# Shaping a nanobody around a helix and strand of TonB

An arginine sits on a loop at one edge of this binding site, offering both a positive charge and a long side chain to lean against. Beside it, a helix and a strand form a valine-rich patch bordered by charged residues. The target is TonB, a protein from Pseudomonadota, and the binder is a 114-residue nanobody.

Target sequence: MQHAFHRALNVAAIAAAMALSQPVFAGNPIKRVDPVYPAEAARAGTTGYVEVEYSVGPDGKVTDVSVVDAKPGRVFVAAAVKAVKQWEFAPGESHGKVKLEFKL

Starting nanobody: QVQLVESGGGLVQVGGSLRLSCVVSGSTIRSQEIGWYRQAPGKRREMVADIITDNYIDYAGSVKGRFTISRDNAKKTSYLQMNNVKPEDTGVYYCRLELKPPYWGQGTQVTVSS

The predicted pose of the binder on its target:
């Protein structure tokens, strides 16, 4: 009796806290597309990263992508953005941030 | 079907200005990568300006500060404003929409006269 009451109370408290939840952040994508390594960069041995923020629409599709950081400059940006635009998430509006590494 | 039609090319004097337009039909351009490329006689086609995202626009070093790419999503049109043109800017200008496969326009000739 005491043990079952504690479990029920804990579940109710969690549910109440979640009902007051803040802005939605995207979880893991249900469809993830890897960026295509740019051929010129691969031949030159160039490595780096791109960090992007993105918005997810009600249908779970990426609707907007903004570049937060990229190194080196423009080399990987198009590949990263093109990949993230093909990602899909669970339905519902959300936002996310990801750093895509480009290693050989 | 997706089609891109460039316009606004022609003869322009050194130091002058010209605005190119690329009208897209059969697709939205909202949230799509769209850019301008050029090809001079005997040279390879090169990127001039590219809207990768709304907050990340790439320019060739040779045109930075002189050319401006923009778009109007409602009109499905991309623009290339060419200011302070140089003889080296002479060539055929193409717009490119990054779909799968990417789409190209037919090109518009720009000739810079001295």
């Amino acid at each position: 009796m005491q043990h079952a009451f504690h479990r029920a109370l804990n579940v109710a408290a969690i549910a109440a806290a979640m009902a007051l939840s803040q802005p939605v952040f995207a979880g893991n994508p249900i469809k993830r597309v890897d960026p295509v390594y740019p051929a010129e960069a691969a031949r030159a041995g160039t490595t780096g990263y791109v960090e992007v923020e993105y918005s997810v629409g009600p249908d779970g599709k990426v609707t907007d992508v903004s570049v937060v950081d990229a190194k080196p400059g423009r080399v990987f940006v198009a590949a990263a953005v093109k990949a993230v635009k093909q990602w899909e998430f669970a339905p519902g509006e959300s936002h996310g941030k990801v750093k895509l590494e480009f290693k050989l | 079907q997706v089609q891109l039609v460039e316009s606004g090319g022609g003869l322009v004097q050194v130091g002058g200005s010209l605005r190119l337009s690329c009208v897209v039909s059969g697709s939205t351009i909202r949230s799509q990568e769209i850019g301008w490329y050029r090809q001079a006689p005997g040279k390879r086609r090169e990127m001039v300006a590219d809207i990768i995202t709304d907050n990340y626009i790439d320019y060739a070093g040779s045109v930075k500060g002189r050319f401006t790419i923009s778009r109007d999503n409602a009109k499905k049109t991309s623009y290339l404003q060419m200011n302070n043109v140089k003889p080296e800017d002479t060539g055929v200008y193409y717009c490119r929409l990054e779909l799968k496969p990417p789409y190209w326009g037919q090109g518009t000739q720009v000739t810079v006269s001295s």

All structures and changes in binding here are computed, and none has been confirmed by experiment. Numbering runs sequentially along each chain, with no antibody scheme. Each candidate is built on the best design so far, the incumbent, and compared with it.

## CDR2 and the arginine loop

Versus the starting design, Ser31Val/Tyr56Phe is predicted to bind worse. The binder's Ser31, in CDR1, originally hydrogen-bonds to the backbone of target Thr63. Its Tyr56, in CDR2, rests against target Val67, Arg74 and Val77 and hydrogen-bonds to the backbone of Gly73. Both substitutions remove a hydroxyl, but the candidate has no reliable pose and their effects cannot be separated.

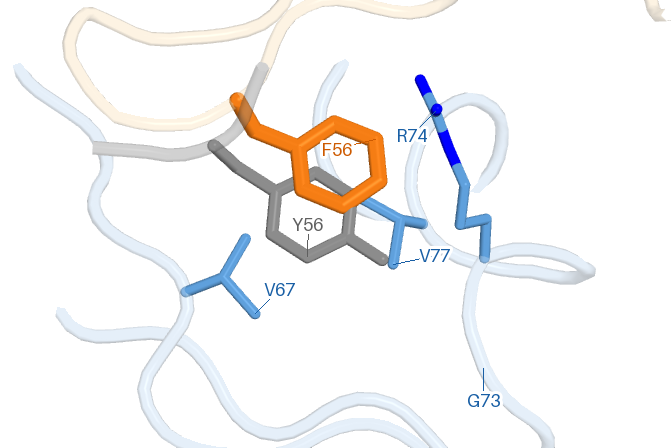
Tyr56Phe beside target Val67, Gly73, Arg74 and Val77, with the old side chain in gray, the new one in orange and target residues in blue. Here and below, any dashes link polar atoms that lie close in one sampled model; the text goes by what most predictions agree on, which may be fewer bonds.

Introducing Tyr56Ile alone lowers the predicted affinity. Again no trustworthy pose emerges. Isoleucine is hydrophobic, but it probably cannot replace a flat ring that spans two valines and an arginine.

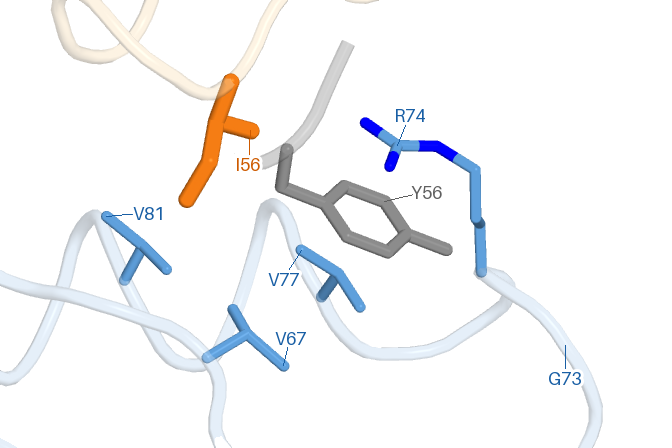
Tyr56Ile with target Val67, Gly73, Arg74, Val77 and Val81.

The binder with Asp58Gly is a stronger predicted hit and becomes the incumbent. Asp58, in CDR2, forms a salt bridge with target Arg74, whereas glycine hardly reaches it. The binder's Asp50 takes over the bridge, and its Asn55 gains a hydrogen bond to target Ser66. Removing one acid may free the arginine to pair with a better-placed one.

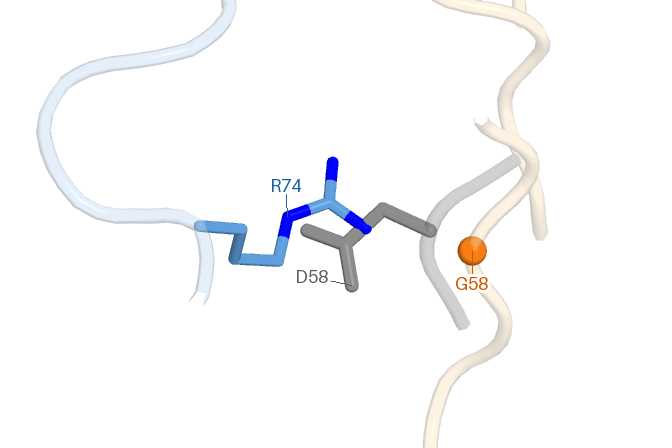
Asp58Gly next to target Arg74.

## The target strand and its neighbours

Versus the new incumbent, Thr53Lys/Asn55Thr is predicted to bind far worse. In CDR2, Thr53 nestles against target Val65 and Val81, while Asn55 hydrogen-bonds to Ser66 and the backbone of Val67. The candidate cannot be placed with confidence. A charge between valines could be costly, as could shortening the hydrogen-bonding side chain.

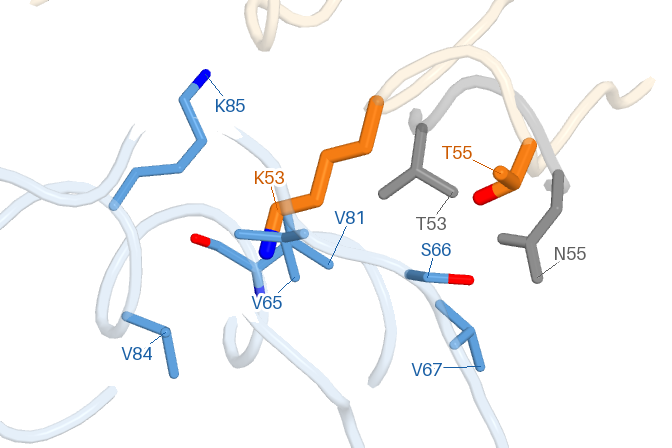
Thr53Lys/Asn55Thr overlaid on the earlier pose, with target Val65, Ser66, Val67, Val81, Val84 and Lys85.

Introducing Ser31Asn/Glu33His into CDR1 raises the predicted affinity greatly, and both substitutions are carried forward. Asn31 keeps serine's hydrogen bond to the Thr63 backbone, and its own backbone still bonds to target Lys85. It now lies against target Asp64, where serine made a hydrogen bond. His33, like the glutamate before it, only grazes target Ala78 and Lys85, and the binder's Asn55 loses its bond to Ser66. These modest shifts do not explain so large a gain, and neither substitution can claim it alone.

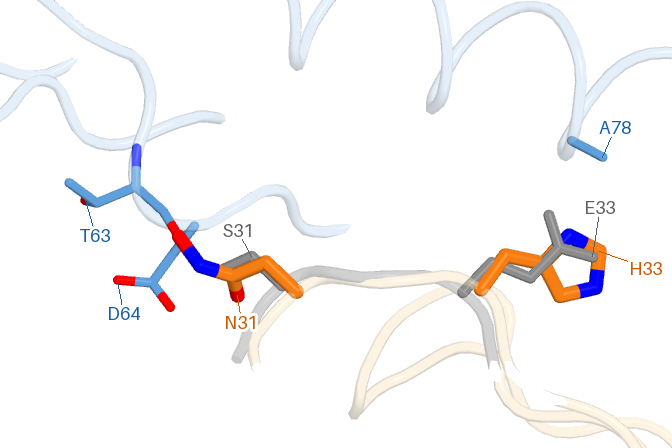
Ser31Asn/Glu33His with target Thr63, Asp64 and Ala78.

## Around Arg74 and the valine patch

The binder with Gly58Asp, a reversion, is a weaker predicted hit than the incumbent. Asp58 regains its salt bridge to target Arg74, and Tyr56 its bond to the Gly73 backbone. However, the binder's Asp50 loses Arg74, while its Arg30 and Asn31 lose a salt bridge and packing with target Asp64. The restored bridge seems to cost more elsewhere than it contributes.

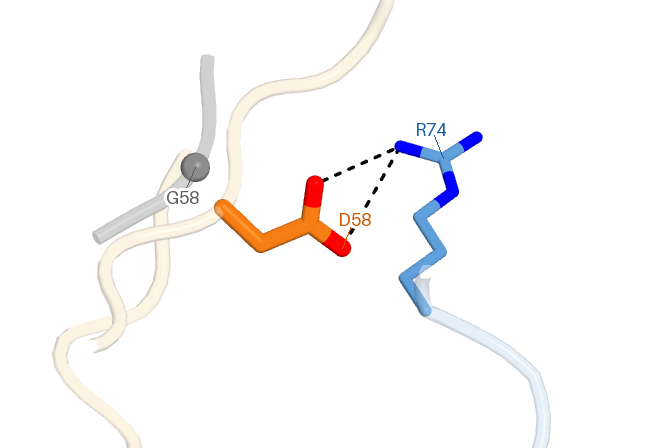
Gly58Asp next to target Arg74.

Versus the incumbent, Ile52Ala/Tyr56His is predicted to bind far worse. Ile52, in CDR2, covers Val77, Ala78 and Val81 on the target helix, next to the surface under Tyr56. With both side chains smaller, no dependable pose is found, plausibly because too little of the hydrophobic patch is covered.

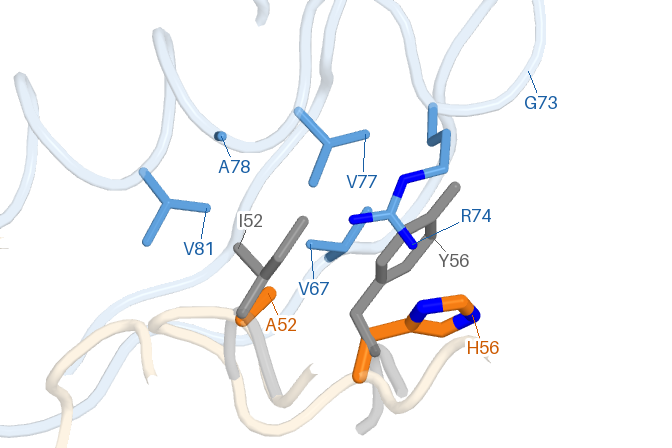
Ile52Ala/Tyr56His overlaid on the earlier pose, with target Val67, Gly73, Arg74, Val77, Ala78 and Val81.

Introducing Tyr56Phe by itself lowers the predicted affinity. Phenylalanine touches the same target residues, Val67, Arg74 and Val77, and this incumbent's tyrosine shows no hydrogen bond to Gly73 that could be lost. The contacts therefore leave the drop unexplained, though a hydroxyl may suit the polar edge of the patch.

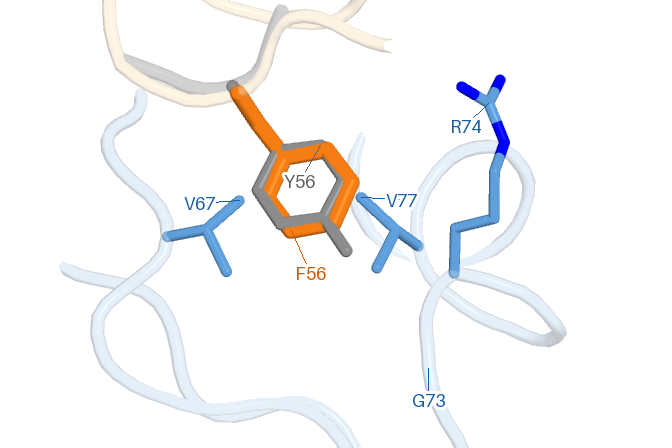
Tyr56Phe with target Val67, Gly73, Arg74 and Val77.

The binder with Gly58Tyr is a weaker predicted hit. The ring leans on target Arg74, which glycine scarcely meets, but the salt bridge from the binder's Asp50 disappears. Aspartate and tyrosine at position 58 both displace that bridge, suggesting that glycine's value is the room it leaves.

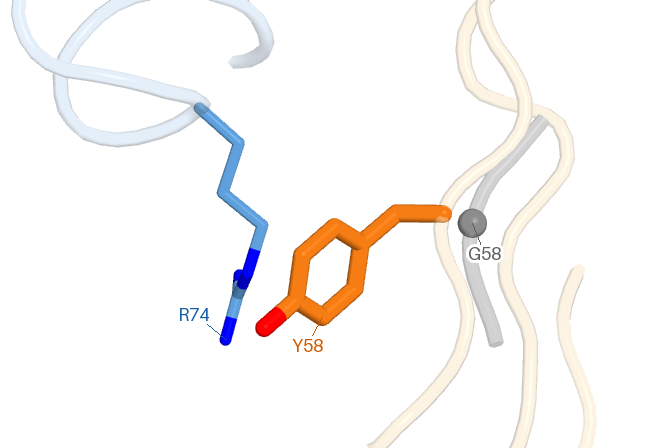
Gly58Tyr next to target Arg74.

## The helix, from CDR3 and CDR2

Versus the incumbent, Glu98Trp is predicted to bind far worse. Glu98, in CDR3, forms a salt bridge with Lys82 on the target helix. Tryptophan makes no lasting target contact, and the binder's Lys100 also loses its hydrogen bond to target Gln86. The charge pair probably anchors this loop in a way that bulk cannot.

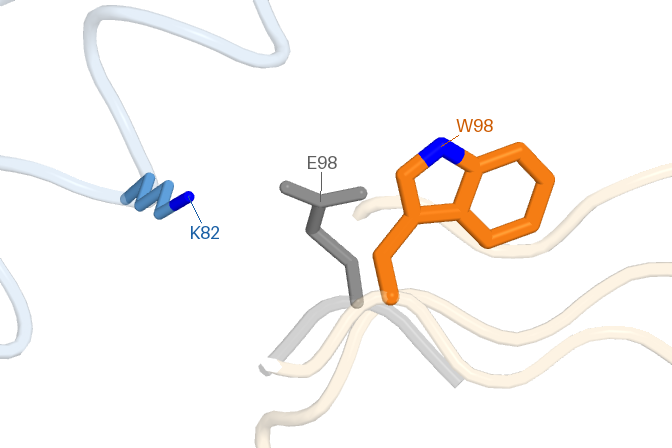
Glu98Trp next to target Lys82.

Introducing Ile52Thr/Tyr56Phe sharply lowers the predicted affinity and leaves the pose uncertain. Threonine keeps isoleucine's branching but brings a hydroxyl to target Val77, Ala78 and Val81. Since Tyr56Phe alone causes a smaller drop and retains its packing, the threonine likely adds to the damage.

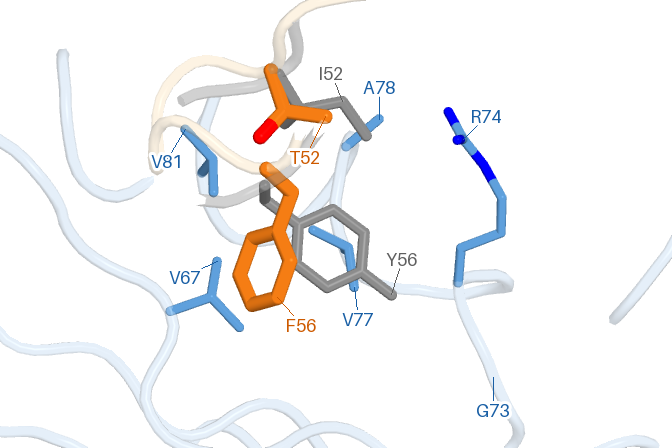
Ile52Thr/Tyr56Phe overlaid on the earlier pose, with target Val67, Gly73, Arg74, Val77, Ala78 and Val81.

The binder with Ile52Trp is a far weaker predicted hit. Isoleucine's fit against the helix gives way to no convincing arrangement at all. Hydrophobicity alone appears insufficient, and the large indole may hold the surfaces apart.

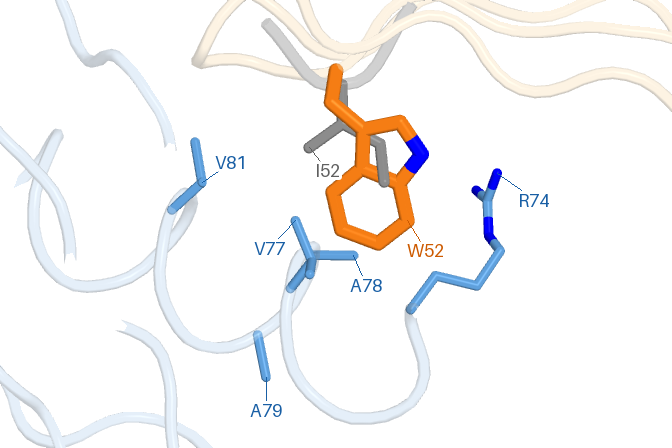
Ile52Trp overlaid on the earlier pose, with target Arg74, Val77, Ala78, Ala79 and Val81.

Versus the incumbent, Lys100His is predicted to bind about equally well, so it is not adopted. Both CDR3 side chains touch target Lys82 and hydrogen-bond to Gln86, and histidine also rests against Gln86. Either polar residue seems able to do this job.

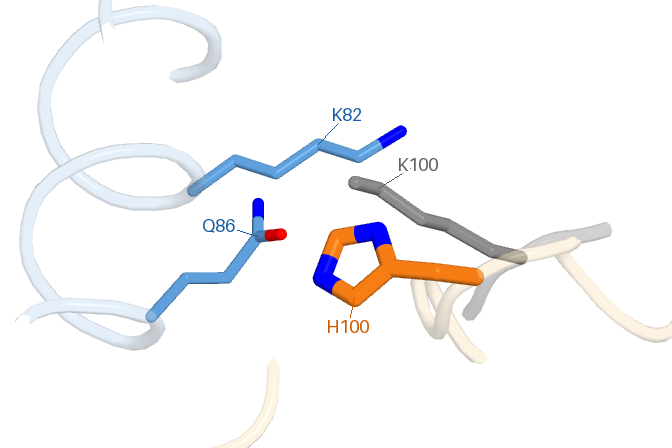
Lys100His with target Lys82 and Gln86.

Introducing Asn55Leu/Tyr56Asn greatly lowers the predicted affinity. The pair removes the amide that bonds to the target's Val67 backbone and the ring that covers Val67, Arg74 and Val77. No reliable pose results. Swapping the polar and hydrophobic roles of these neighbours probably mismatches both, though their shares are unknown.

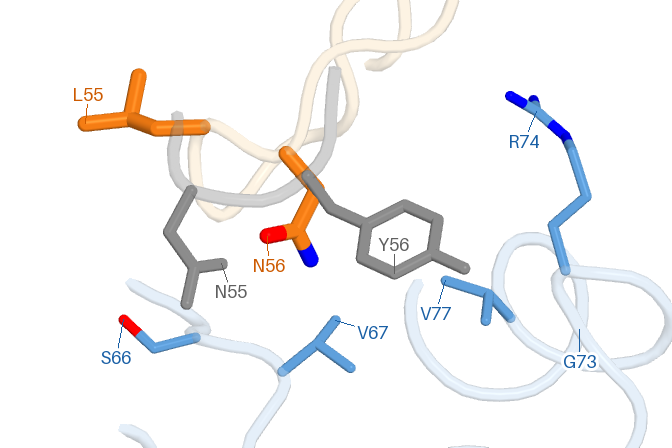
Asn55Leu/Tyr56Asn overlaid on the earlier pose, with target Ser66, Val67, Gly73, Arg74 and Val77.

The binder with Ile52Gln is a far weaker predicted hit, again without a settled pose. Glutamine would put an amide where isoleucine meets target Val77, Ala78 and Val81. Those side chains offer no hydrogen bonds in return, which likely makes burying it costly.

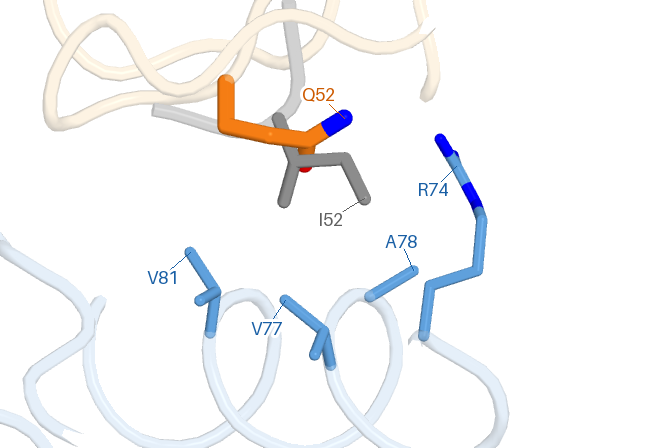
Ile52Gln overlaid on the earlier pose, with target Arg74, Val77, Ala78 and Val81.

## The CDR3 rim and the CDR2 core

Versus the incumbent, Leu99Tyr is predicted to bind about as well, and leucine stays. Leu99 only brushes target Lys82, and tyrosine makes no persistent contact. The binder's Asn55 regains its bond to target Ser66 without evident benefit. Position 99 appears peripheral.

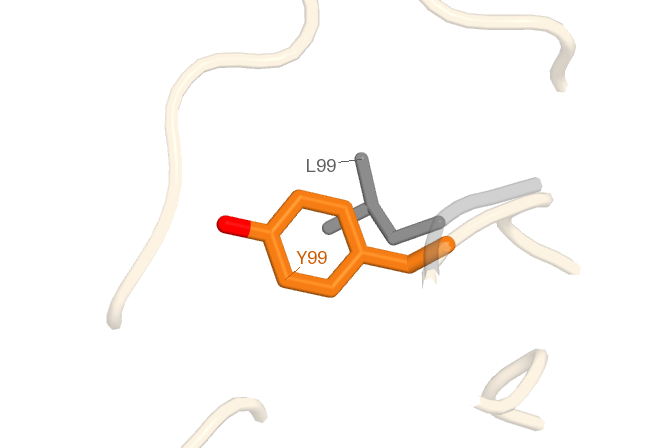
Leu99Tyr, with no target residue near enough to be drawn.

Introducing Pro101Ser raises the predicted affinity, making this candidate the incumbent. Neither residue holds a steady contact with the target. Next door, the binder's Lys100 trades its hydrogen bond to target Gln86 for one from its backbone to Lys82. Removing proline's constraint may let CDR3 settle better against the helix.

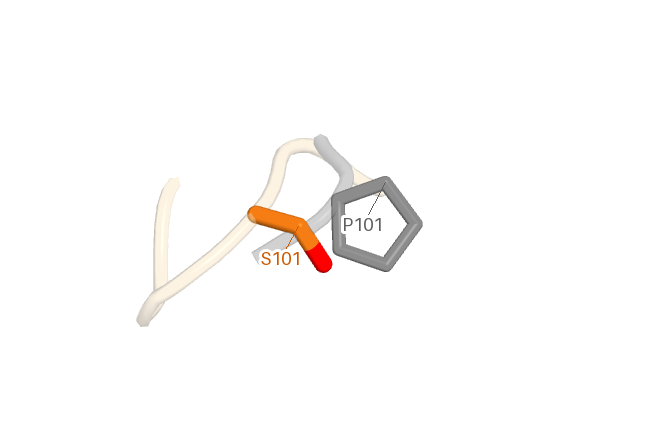
Pro101Ser, with no target residue near enough to be drawn.

The binder with Ile52Leu/Tyr56Leu is a far weaker predicted hit than this incumbent. Both positions stay hydrophobic, yet the original packing across the helix and Val67 gives way to an uncertain pose. Shape seems to matter here, although the pair does not show whether Leu52 would be tolerated alone.

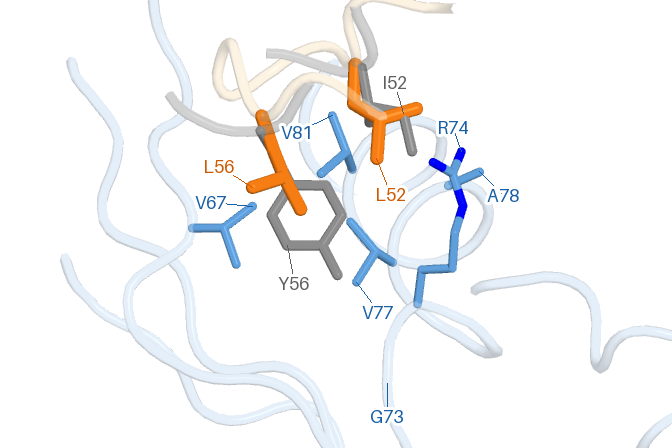
Ile52Leu/Tyr56Leu overlaid on the earlier pose, with target Val67, Gly73, Arg74, Val77, Ala78 and Val81.

Versus the incumbent, Asn55Phe is predicted to bind far worse. Asparagine lies against target Ser66 and hydrogen-bonds to the Val67 backbone, while phenylalanine only skims Ser66. An exposed strand backbone presumably needs a polar partner, which the ring cannot supply.

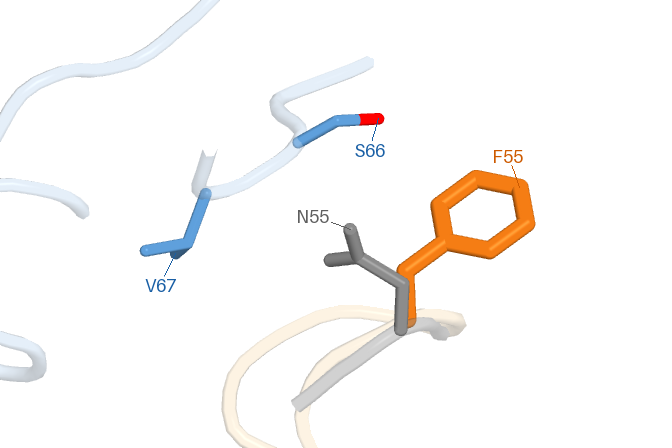
Asn55Phe with target Ser66 and Val67.

## What the TonB surface wants

The best design overall carries Ser31Asn/Glu33His/Asp58Gly/Pro101Ser. It is predicted to bind far better than the starting nanobody, with a confidently modelled interface.

Final nanobody: QVQLVESGGGLVQVGGSLRLSCVVSGSTIRNQHIGWYRQAPGKRREMVADIITDNYIGYAGSVKGRFTISRDNAKKTSYLQMNNVKPEDTGVYYCRLELKSPYWGQGTQVTVSS

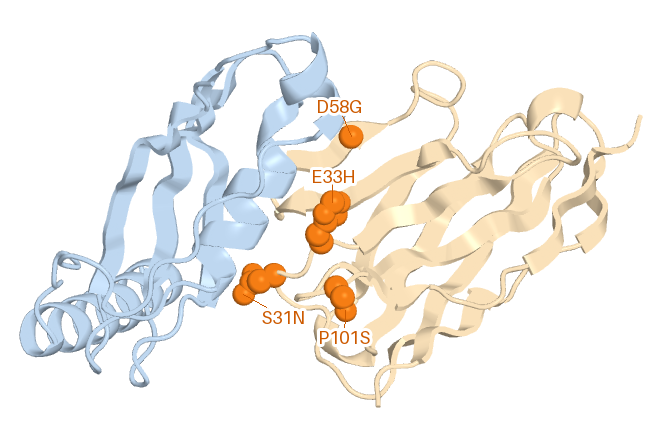
The final complex, with the target in pale blue, the binder in pale orange and side chains that differ from the start as orange spheres.

The predictions favor a closely fitted CDR2 core: isoleucine at binder position 52 over target Val77, Ala78 and Val81, and tyrosine at 56 across Val67, Arg74 and Val77. Thr53 adds compact packing against Val65 and Val81, though it is never varied alone. Asn55 supplies a small polar partner for the Val67 backbone.

Around that core, the models favor complementary charges. Binder Glu98 pairs with target Lys82, Arg30 with Asp64, and Asp50 with Arg74, with glycine at 58 apparently leaving room for that last pair. In CDR1, Asn31, introduced together with His33, hydrogen-bonds to target Thr63, Asp64 and Lys85, and Gln32 also bonds to Lys85. In CDR3, serine is preferred to proline at 101, while 99 and 100 each tolerate the one alternative tried.

The predictions argue against bulky or polar replacements for Ile52, losing either the ring or the hydroxyl of Tyr56, and large hydrophobic residues in place of Asn55 or Glu98. They also disfavor side chains at 58 that draw Arg74 away from Asp50, even when those side chains make good-looking contacts of their own.